Student: What are we starting from?

Tutor: A 63-residue minibinder against a CMP/dCMP-type deaminase domain-containing protein from Candidatus Roizmanbacteria. All structures and changes in binding here are predicted, not measured.

Student: Here is the target: MDGKNVTDANLDLLFLYAREIMKLHKIFPYVSFIMKSDVIIARGYNRERETFDLTNQDQVVSIRAAQKTLDTSSLKGYSLLSFFEPTILAFDVSLWSGITDFHWCINSKSFPASYNPMSYGVTDYAKAHPGEITIKPGLREKEALTLVEIAQKQKYQI

And the starting binder: MKIEDLTPKARKAYDEALEKQKEEAKENGEDDGLSSLVLVDLVMYVNNNYDSDSARQVIKALA

Co-folded model of the target and the binder:
């Protein structure tokens, strides 16, 4: 079957990964997958604080892991499944790698990033390039926000 | 849902994923207990090598 879109199992897994990262690292659930159809090639979580490198956003970590696993820089034909809408930096890294298919749970407007308070978001960028980029935002957004509320109440690191 | 409630296919997927992780842990010199990310990697194996239904069942059983 086509399996072209993110499946419910893929989203269940993303939420599992989010919860496990919250438990393990006591951080907000910035997690993502690099996908080929419904197959998960790589995973990543936010390592900015851990590494003192602001480019180690979870989507960038995932992309690097996928490139290493595949032994190539090109991720053309792969998809990004992200718990949070990417920053412009992470989005641009994704585009440079060849990714043009984006899925995320939490829109930046629903939970603005502390370090990337951009007034120009990924969706604004995509509107300037119609037909080149596919975006499916807000997947299970209400459920995803409940995990963010837990992280806020527990005073986890961003 | 519990492990014993898995369908035969989902149970086979779970058992296979678990055995693969134990083999990898031994090769890396690690103890073969389950950790937080080991669970994620187990379900990723089921998702990638079996099917969505099996993966969803295993997630429910482990939660």
């Amino acid at each position: 079957m086509d399996g072209k879109n993110v499946t419910d199992a893929n989203l269940d897994l993303l939420f599992l990964y989010a919860r496990e990262i919250m438990k393990l690292h006591k951080i907000f659930p910035y997690v993502s997958f690099i996908m080929k159809s419904d197959v998960i090639i790589a995973r990543g979580y936010n390592r900015e604080r851990e590494t003192f490198d602001l480019t180690n956003q979870d989507q960038v970590v995932s992309i690097r892991a996928a490139q290493k696993t595949l032994d190539t820089s090109s991720l053309k034909g792969y998809s990004l499944l992200s718990f949070f809408e990417p920053t412009i930096l992470a989005f641009d890294v994704s585009l440079w790698s060849g990714i043009t298919d984006f899925h995320w749970c939490i829109n930046s407007k629903s939970f603005p990033a502390s370090y990337n308070p951009m007034s120009y978001g990924v969706t604004d960028y995509a509107k300037a390039h119609p037909g080149e980029i596919t975006i499916k935002p807000g997947l299970r957004e209400k459920e995803a926000l409940t995990l963010v509320e837990i992280a806020q109440k527990q005073k986890y690191q961003i | 849902m519990k492990i014993e409630d898995l369908t035969p296919k989902a149970r086979k997927a779970y058992d296979e994923a678990l055995e693969k992780q134990k083999e990898e842990a031994k090769e890396n010199g690690e103890d073969d207990g389950l950790s937080s990310l080991v669970l994620v990697d187990l379900v990723m194996y089921v998702n990638n090598n079996y099917d969505s239904d099996s993966a969803r069942q295993v997630i429910k059983a482990l939660a």

How does it sit?

Tutor: The binder's second and third helices lie against a largely helical site. Its Leu37, Val40, Val43, Met44 and Ile59 cover target Leu13, Leu16, Tyr17, Leu24 and Ile40. Around them, binder Ser36 hydrogen-bonds to target Glu20, Asp41 pairs with target Arg43, and Arg56 with target Asp8 and Asp12. Binder Asn47 and Asn48 hydrogen-bond to the target's backbone. This is our baseline, until a variant outranks it.

Student: Does Leu37Ser + Ala55Gly + Arg56Ala improve recognition of the target?

Tutor: No, predicted recognition worsens greatly, with no reliable placement of the binder. The mutations remove Leu37's contact with target Tyr17 and Leu24 and Arg56's salt bridges, while glycine may loosen the third helix. Their effects cannot be separated.

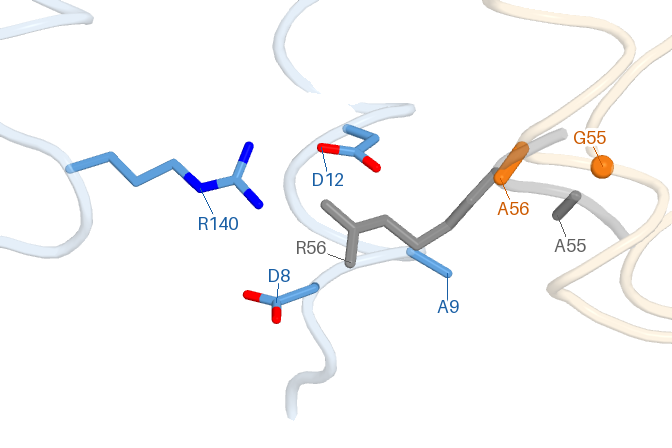
Arg56Ala and Ala55Gly near target Asp8, Ala9 and Asp12, with old side chains gray, new ones orange and target residues blue. Throughout, dashed lines are the polar contacts of just the one model drawn; the description keeps to bonds found in a majority of the models.

Student: Summarise the binding consequence of Ser36Ala + Leu37Ser + Leu39Phe.

Tutor: Reduced binding is predicted. Alanine cannot keep the hydrogen bond to target Glu20, and serine gives up target Tyr17 and Leu24. Binder Phe39 leans against target Glu20, apparently without compensating.

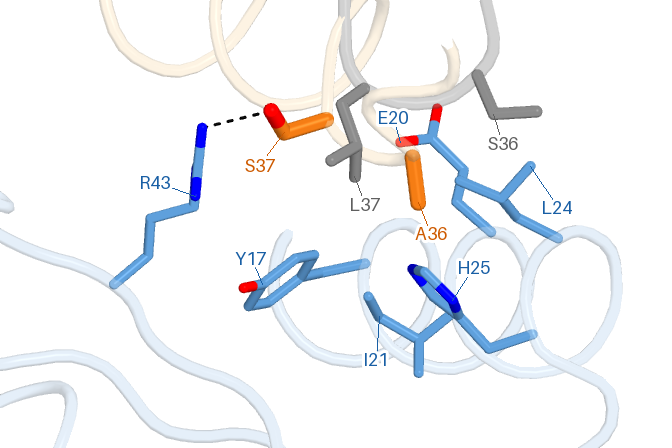
Leu37Ser and Ser36Ala near target Tyr17, Glu20 and Leu24.

Student: Is Asp41Asn + Asn48Tyr + Arg56Tyr an improvement?

Tutor: No, a predicted regression. The salt bridge to target Arg43 becomes a hydrogen bond, Tyr48 loses the backbone bond to target Ile40, and Tyr56 cannot pair with the target's aspartates. Binder Lys60 picks up target Asp12, seemingly too little in exchange.

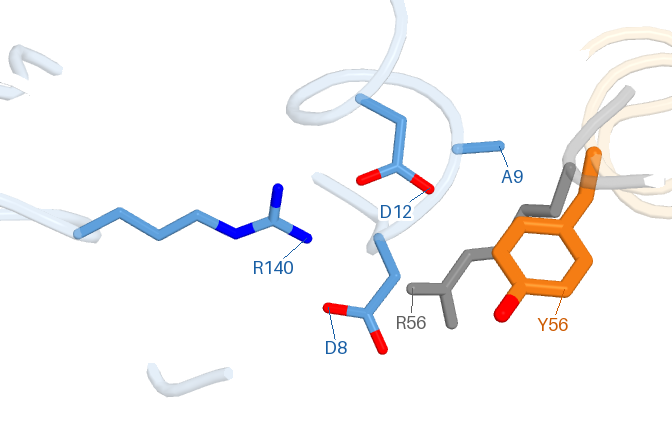
Arg56Tyr near target Asp8, Ala9 and Asp12.

Student: Does Met44Arg + Asn48Asp + Arg56Thr improve recognition?

Tutor: No, computed recognition is far worse, and the docking is uncertain. Met44 lay against target Leu13, Ile40 and Arg43, probably an unwelcoming place for a positive charge. Asp48 also lacks asparagine's hydrogen-bond donor, and Thr56 lacks arginine's charge.

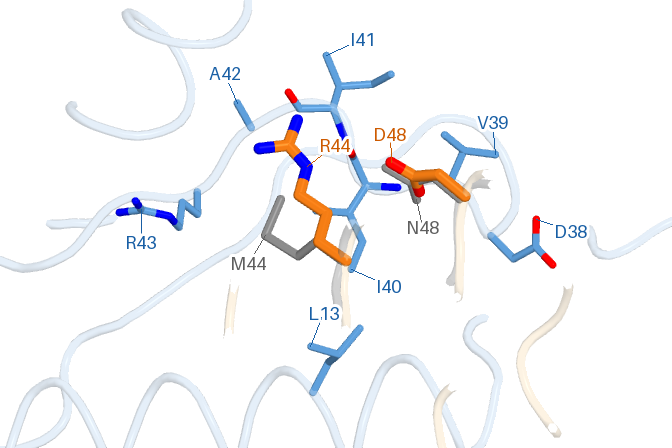
Met44Arg and Asn48Asp, overlaid on the earlier pose, near target Leu13, Ile40 and Arg43.

Student: What does Leu39Met + Val40Ile + Met44Ile do to binding?

Tutor: Enhanced binding is predicted, making this the baseline. Binder Met39 rests against target Leu16 and Glu20, which leucine only grazed. Binder Ile40 keeps valine's partners with an extra carbon, and Ile44 still meets target Leu13 and Ile40, though not Arg43. Together they may fill the hydrophobic surface more snugly.

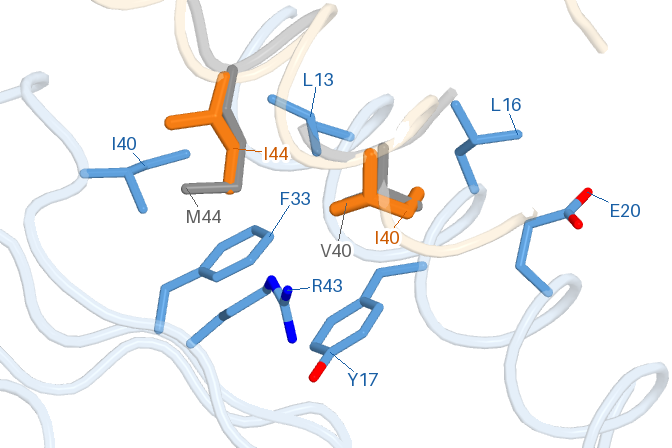
Val40Ile and Met44Ile near target Leu13, Leu16, Tyr17 and Ile40.

Student: Does Leu37Glu represent an improvement?

Tutor: Yes, a predicted improvement, and it is carried forward. Leucine lay against target Leu24 and Arg43, whereas glutamate only brushes target Arg43 and Tyr45. An acid may suit that positive neighbourhood, but no salt bridge appears, so the contacts do not fully explain the gain.

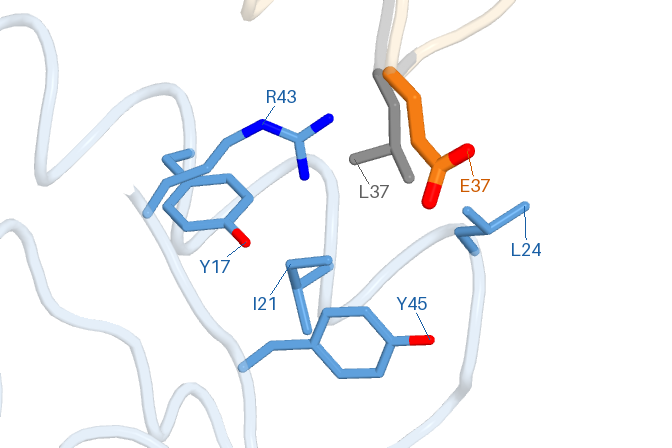
Leu37Glu near target Leu24, Arg43 and Tyr45.

Student: Is the target recognised better with Ile59Leu?

Tutor: No, modelled recognition worsens. On the third helix, leucine keeps target Asp12, Leu13 and Leu16 but loses Ala9. The side chains are isomers, so isoleucine's branching near the backbone probably fits better.

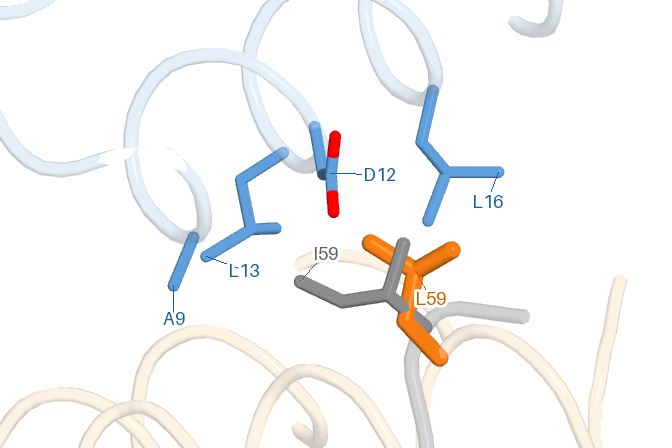
Ile59Leu near target Ala9, Asp12, Leu13 and Leu16.

Student: Summarise the consequence of Ile40Met + Ala55Asp + Arg56Lys.

Tutor: Greatly reduced binding is predicted, and the binder shifts. Met40 trades target Glu20 for Arg43. Lys56, although positive, holds neither target aspartate, perhaps because it lacks arginine's reach or because Asp55 adds negative charge nearby.

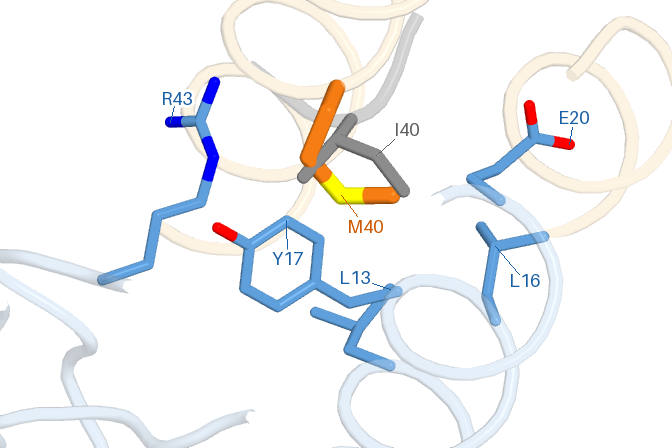
Ile40Met near target Leu16, Tyr17, Glu20 and Arg43.

Student: Does Met39Asn + Ser52Tyr + Arg56His improve on the baseline?

Tutor: No, a large computed regression. His56 offers only a hydrogen bond to target Asp12 in place of the salt bridges. Binder positions 36, 39 and 40 all lose target Glu20, and Tyr52 settling against target Ala9 does not rescue the variant.

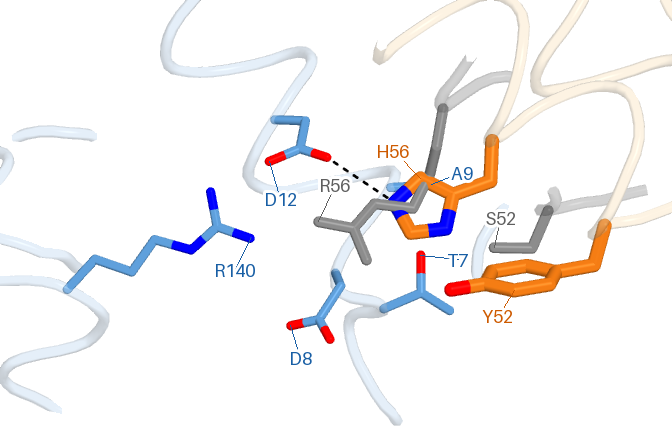
Arg56His and Ser52Tyr near target Asp8, Ala9 and Asp12.

Student: Does Ser36Asn + Asn48Lys + Ser52Phe improve recognition?

Tutor: No, predicted recognition falls sharply, leaving no trustworthy pose. Ser36 bonded to target Glu20 and Asn48 to the backbone of target Ile40, and longer replacements may miss those geometries. Phe52 also adds bulk near target Ala9.

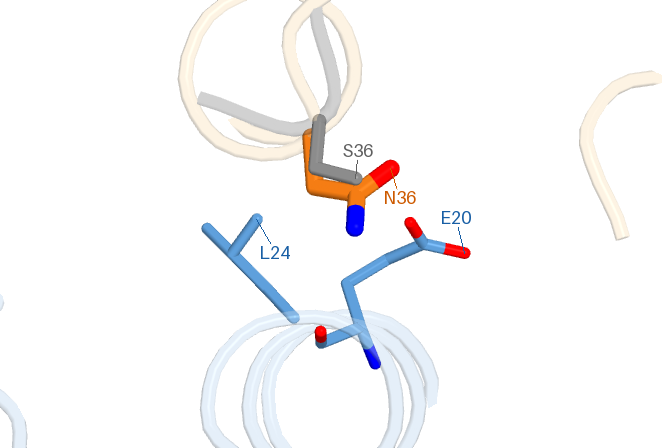
Ser36Asn, overlaid on the earlier pose, near target Glu20 and Leu24.

Student: And the binding consequence of Ile40Val + Asn48Asp + Arg56Tyr?

Tutor: Much reduced binding is expected, with no dependable arrangement. Valine sat at binder position 40 in the starting design, so suspicion falls more on losing Asn48's backbone bond and Arg56's salt bridges.

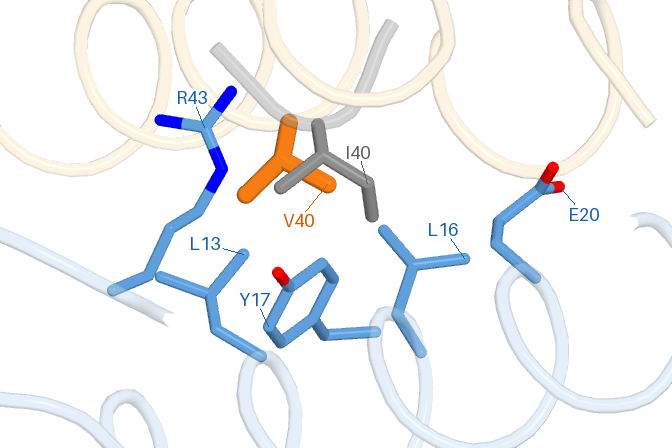
Ile40Val near target Leu16, Tyr17 and Glu20.

Student: Is Glu37Asp an improvement?

Tutor: No, predicted binding is about the same, so Glu37 stays. Aspartate forms a salt bridge with target Arg43, which glutamate only brushed. Binder Asp41 already pairs with that arginine, so another partner may add little.

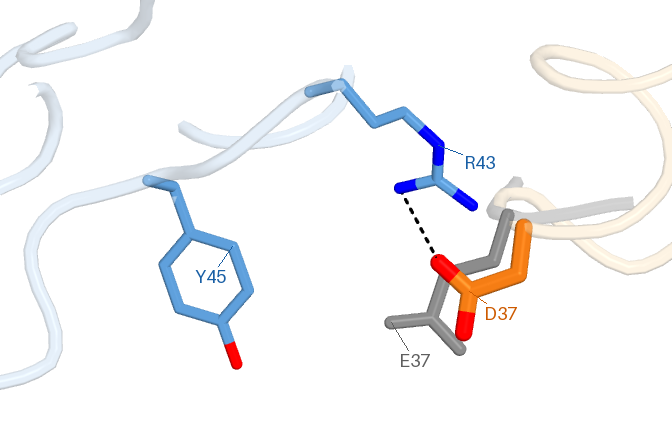
Glu37Asp near target Arg43 and Tyr45.

Student: Does Asn47His + Asn48Met + Arg56Tyr improve recognition?

Tutor: No, it is predicted to be far worse, and the binder finds no convincing position. Asn47 bonded to target Asn10 and the backbone of target Asp38, which a ring may not reproduce. Met48 cannot donate a side-chain hydrogen bond, and Arg56's charge goes too.

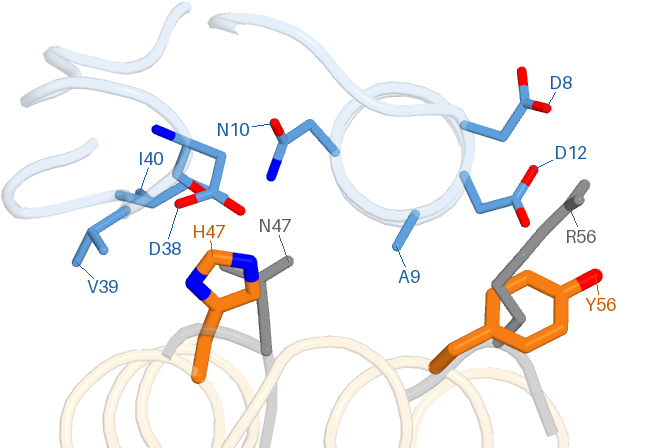
Asn47His and Arg56Tyr near target Asp8, Asn10, Asp12 and Asp38.

Student: Summarise the effect of Glu24Lys + Asp31Glu + Met39Ile.

Tutor: Enhanced binding is predicted, and this becomes the baseline. Binder positions 24, in the first helix, and 31, in a loop, have no lasting target contact before or after. Ile39 gives up methionine's contact with target Glu20 and only skims Leu16. The contacts do not explain this gain.

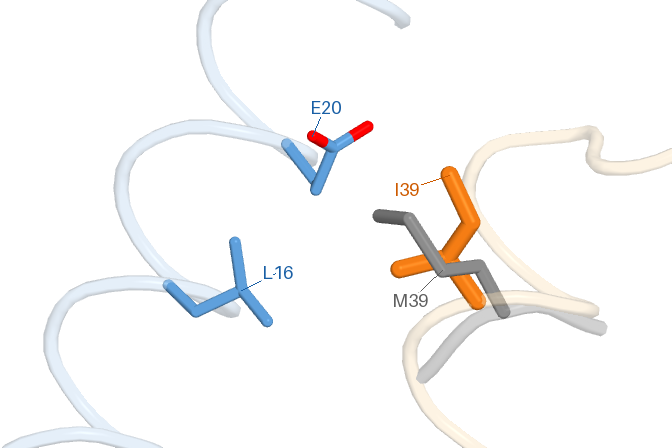
Met39Ile near target Leu16 and Glu20.

Student: Does Asp41Trp + Val43Met + Asn47Ser represent an improvement?

Tutor: No, a large predicted regression, without a credible pose. Tryptophan removes the acid facing target Arg43, methionine may crowd target Leu13 where valine fitted, and serine may be too short for Asn47's hydrogen bonds.

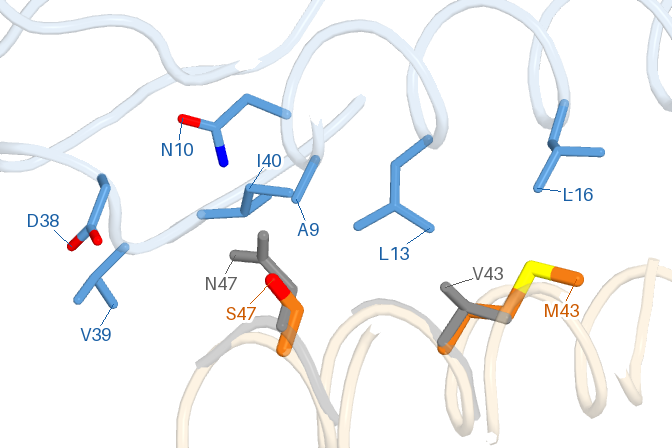
Asn47Ser and Val43Met near target Asn10, Leu13 and Asp38.

Student: Does Ile40Leu + Asp41Leu + Asn47Trp improve recognition?

Tutor: No, computed recognition is much worse, and placement is unreliable. Leu40 reshapes the contact with target Leu16 and Tyr17, while greasy side chains replace the polar partners of target Arg43 and Asn10. Added hydrophobicity probably cannot substitute for those bonds.

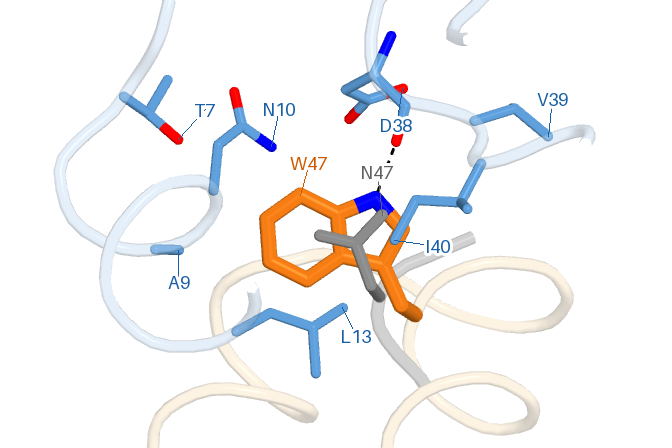
Asn47Trp near target Asn10, Leu13 and Asp38.

Student: What is the binding consequence of Ile40Val + Arg56Glu + Ile59Ala?

Tutor: Greatly reduced binding is predicted. Glu56 puts a like charge beside target Asp12, likely turning attraction into repulsion. Binder Val40 loses target Leu16, and Ala59 loses target Leu13, thinning the hydrophobic contact.

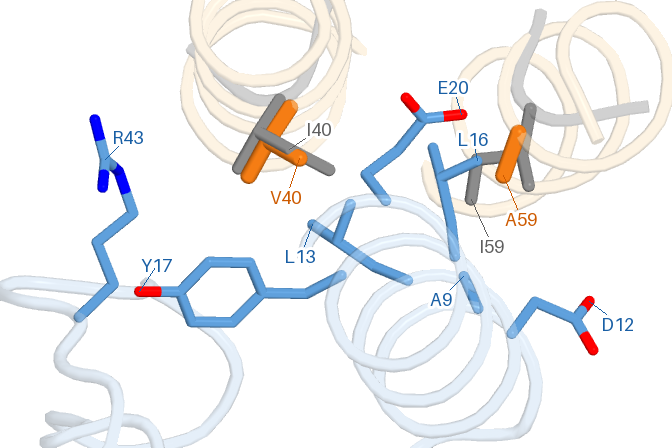
Ile40Val and Ile59Ala near target Leu13, Leu16 and Tyr17.

Student: Which design is best overall?

Tutor: The baseline carrying Glu24Lys + Asp31Glu + Leu37Glu + Leu39Ile + Val40Ile + Met44Ile relative to the start. Its predicted binding is far better, and its interface is confidently modelled.

Its sequence: MKIEDLTPKARKAYDEALEKQKEKAKENGEEDGLSSEVIIDLVIYVNNNYDSDSARQVIKALA

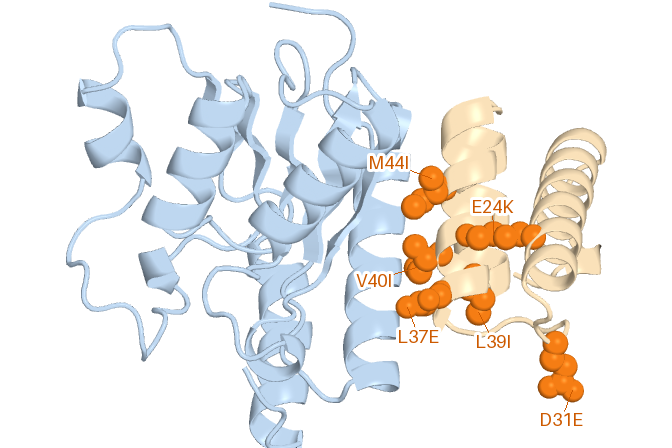
The whole final complex, with the target pale blue, the binder pale orange and side chains that differ from the start as orange spheres.

Student: So what does this target want from a binder?

Tutor: The predictions favor branched hydrophobic side chains over target Leu13, Leu16, Tyr17 and Ile40: isoleucine at binder positions 40, 44 and 59, with Val43 alongside. Shape seems to matter, since even leucine at 59 does worse. At binder position 37, glutamate beats leucine, and aspartate serves about equally.

Around that core, they favor keeping binder Ser36 for target Glu20, Asp41 for target Arg43, Asn47 and Asn48 for the target's backbone, and Arg56 for target Asp8 and Asp12. Every variant replacing any of these fares worse, though always with other mutations present, so their individual worth remains an inference. The predictions argue against trading these polar partners for bulk, putting charge into the core, or facing the target's aspartates with another acid.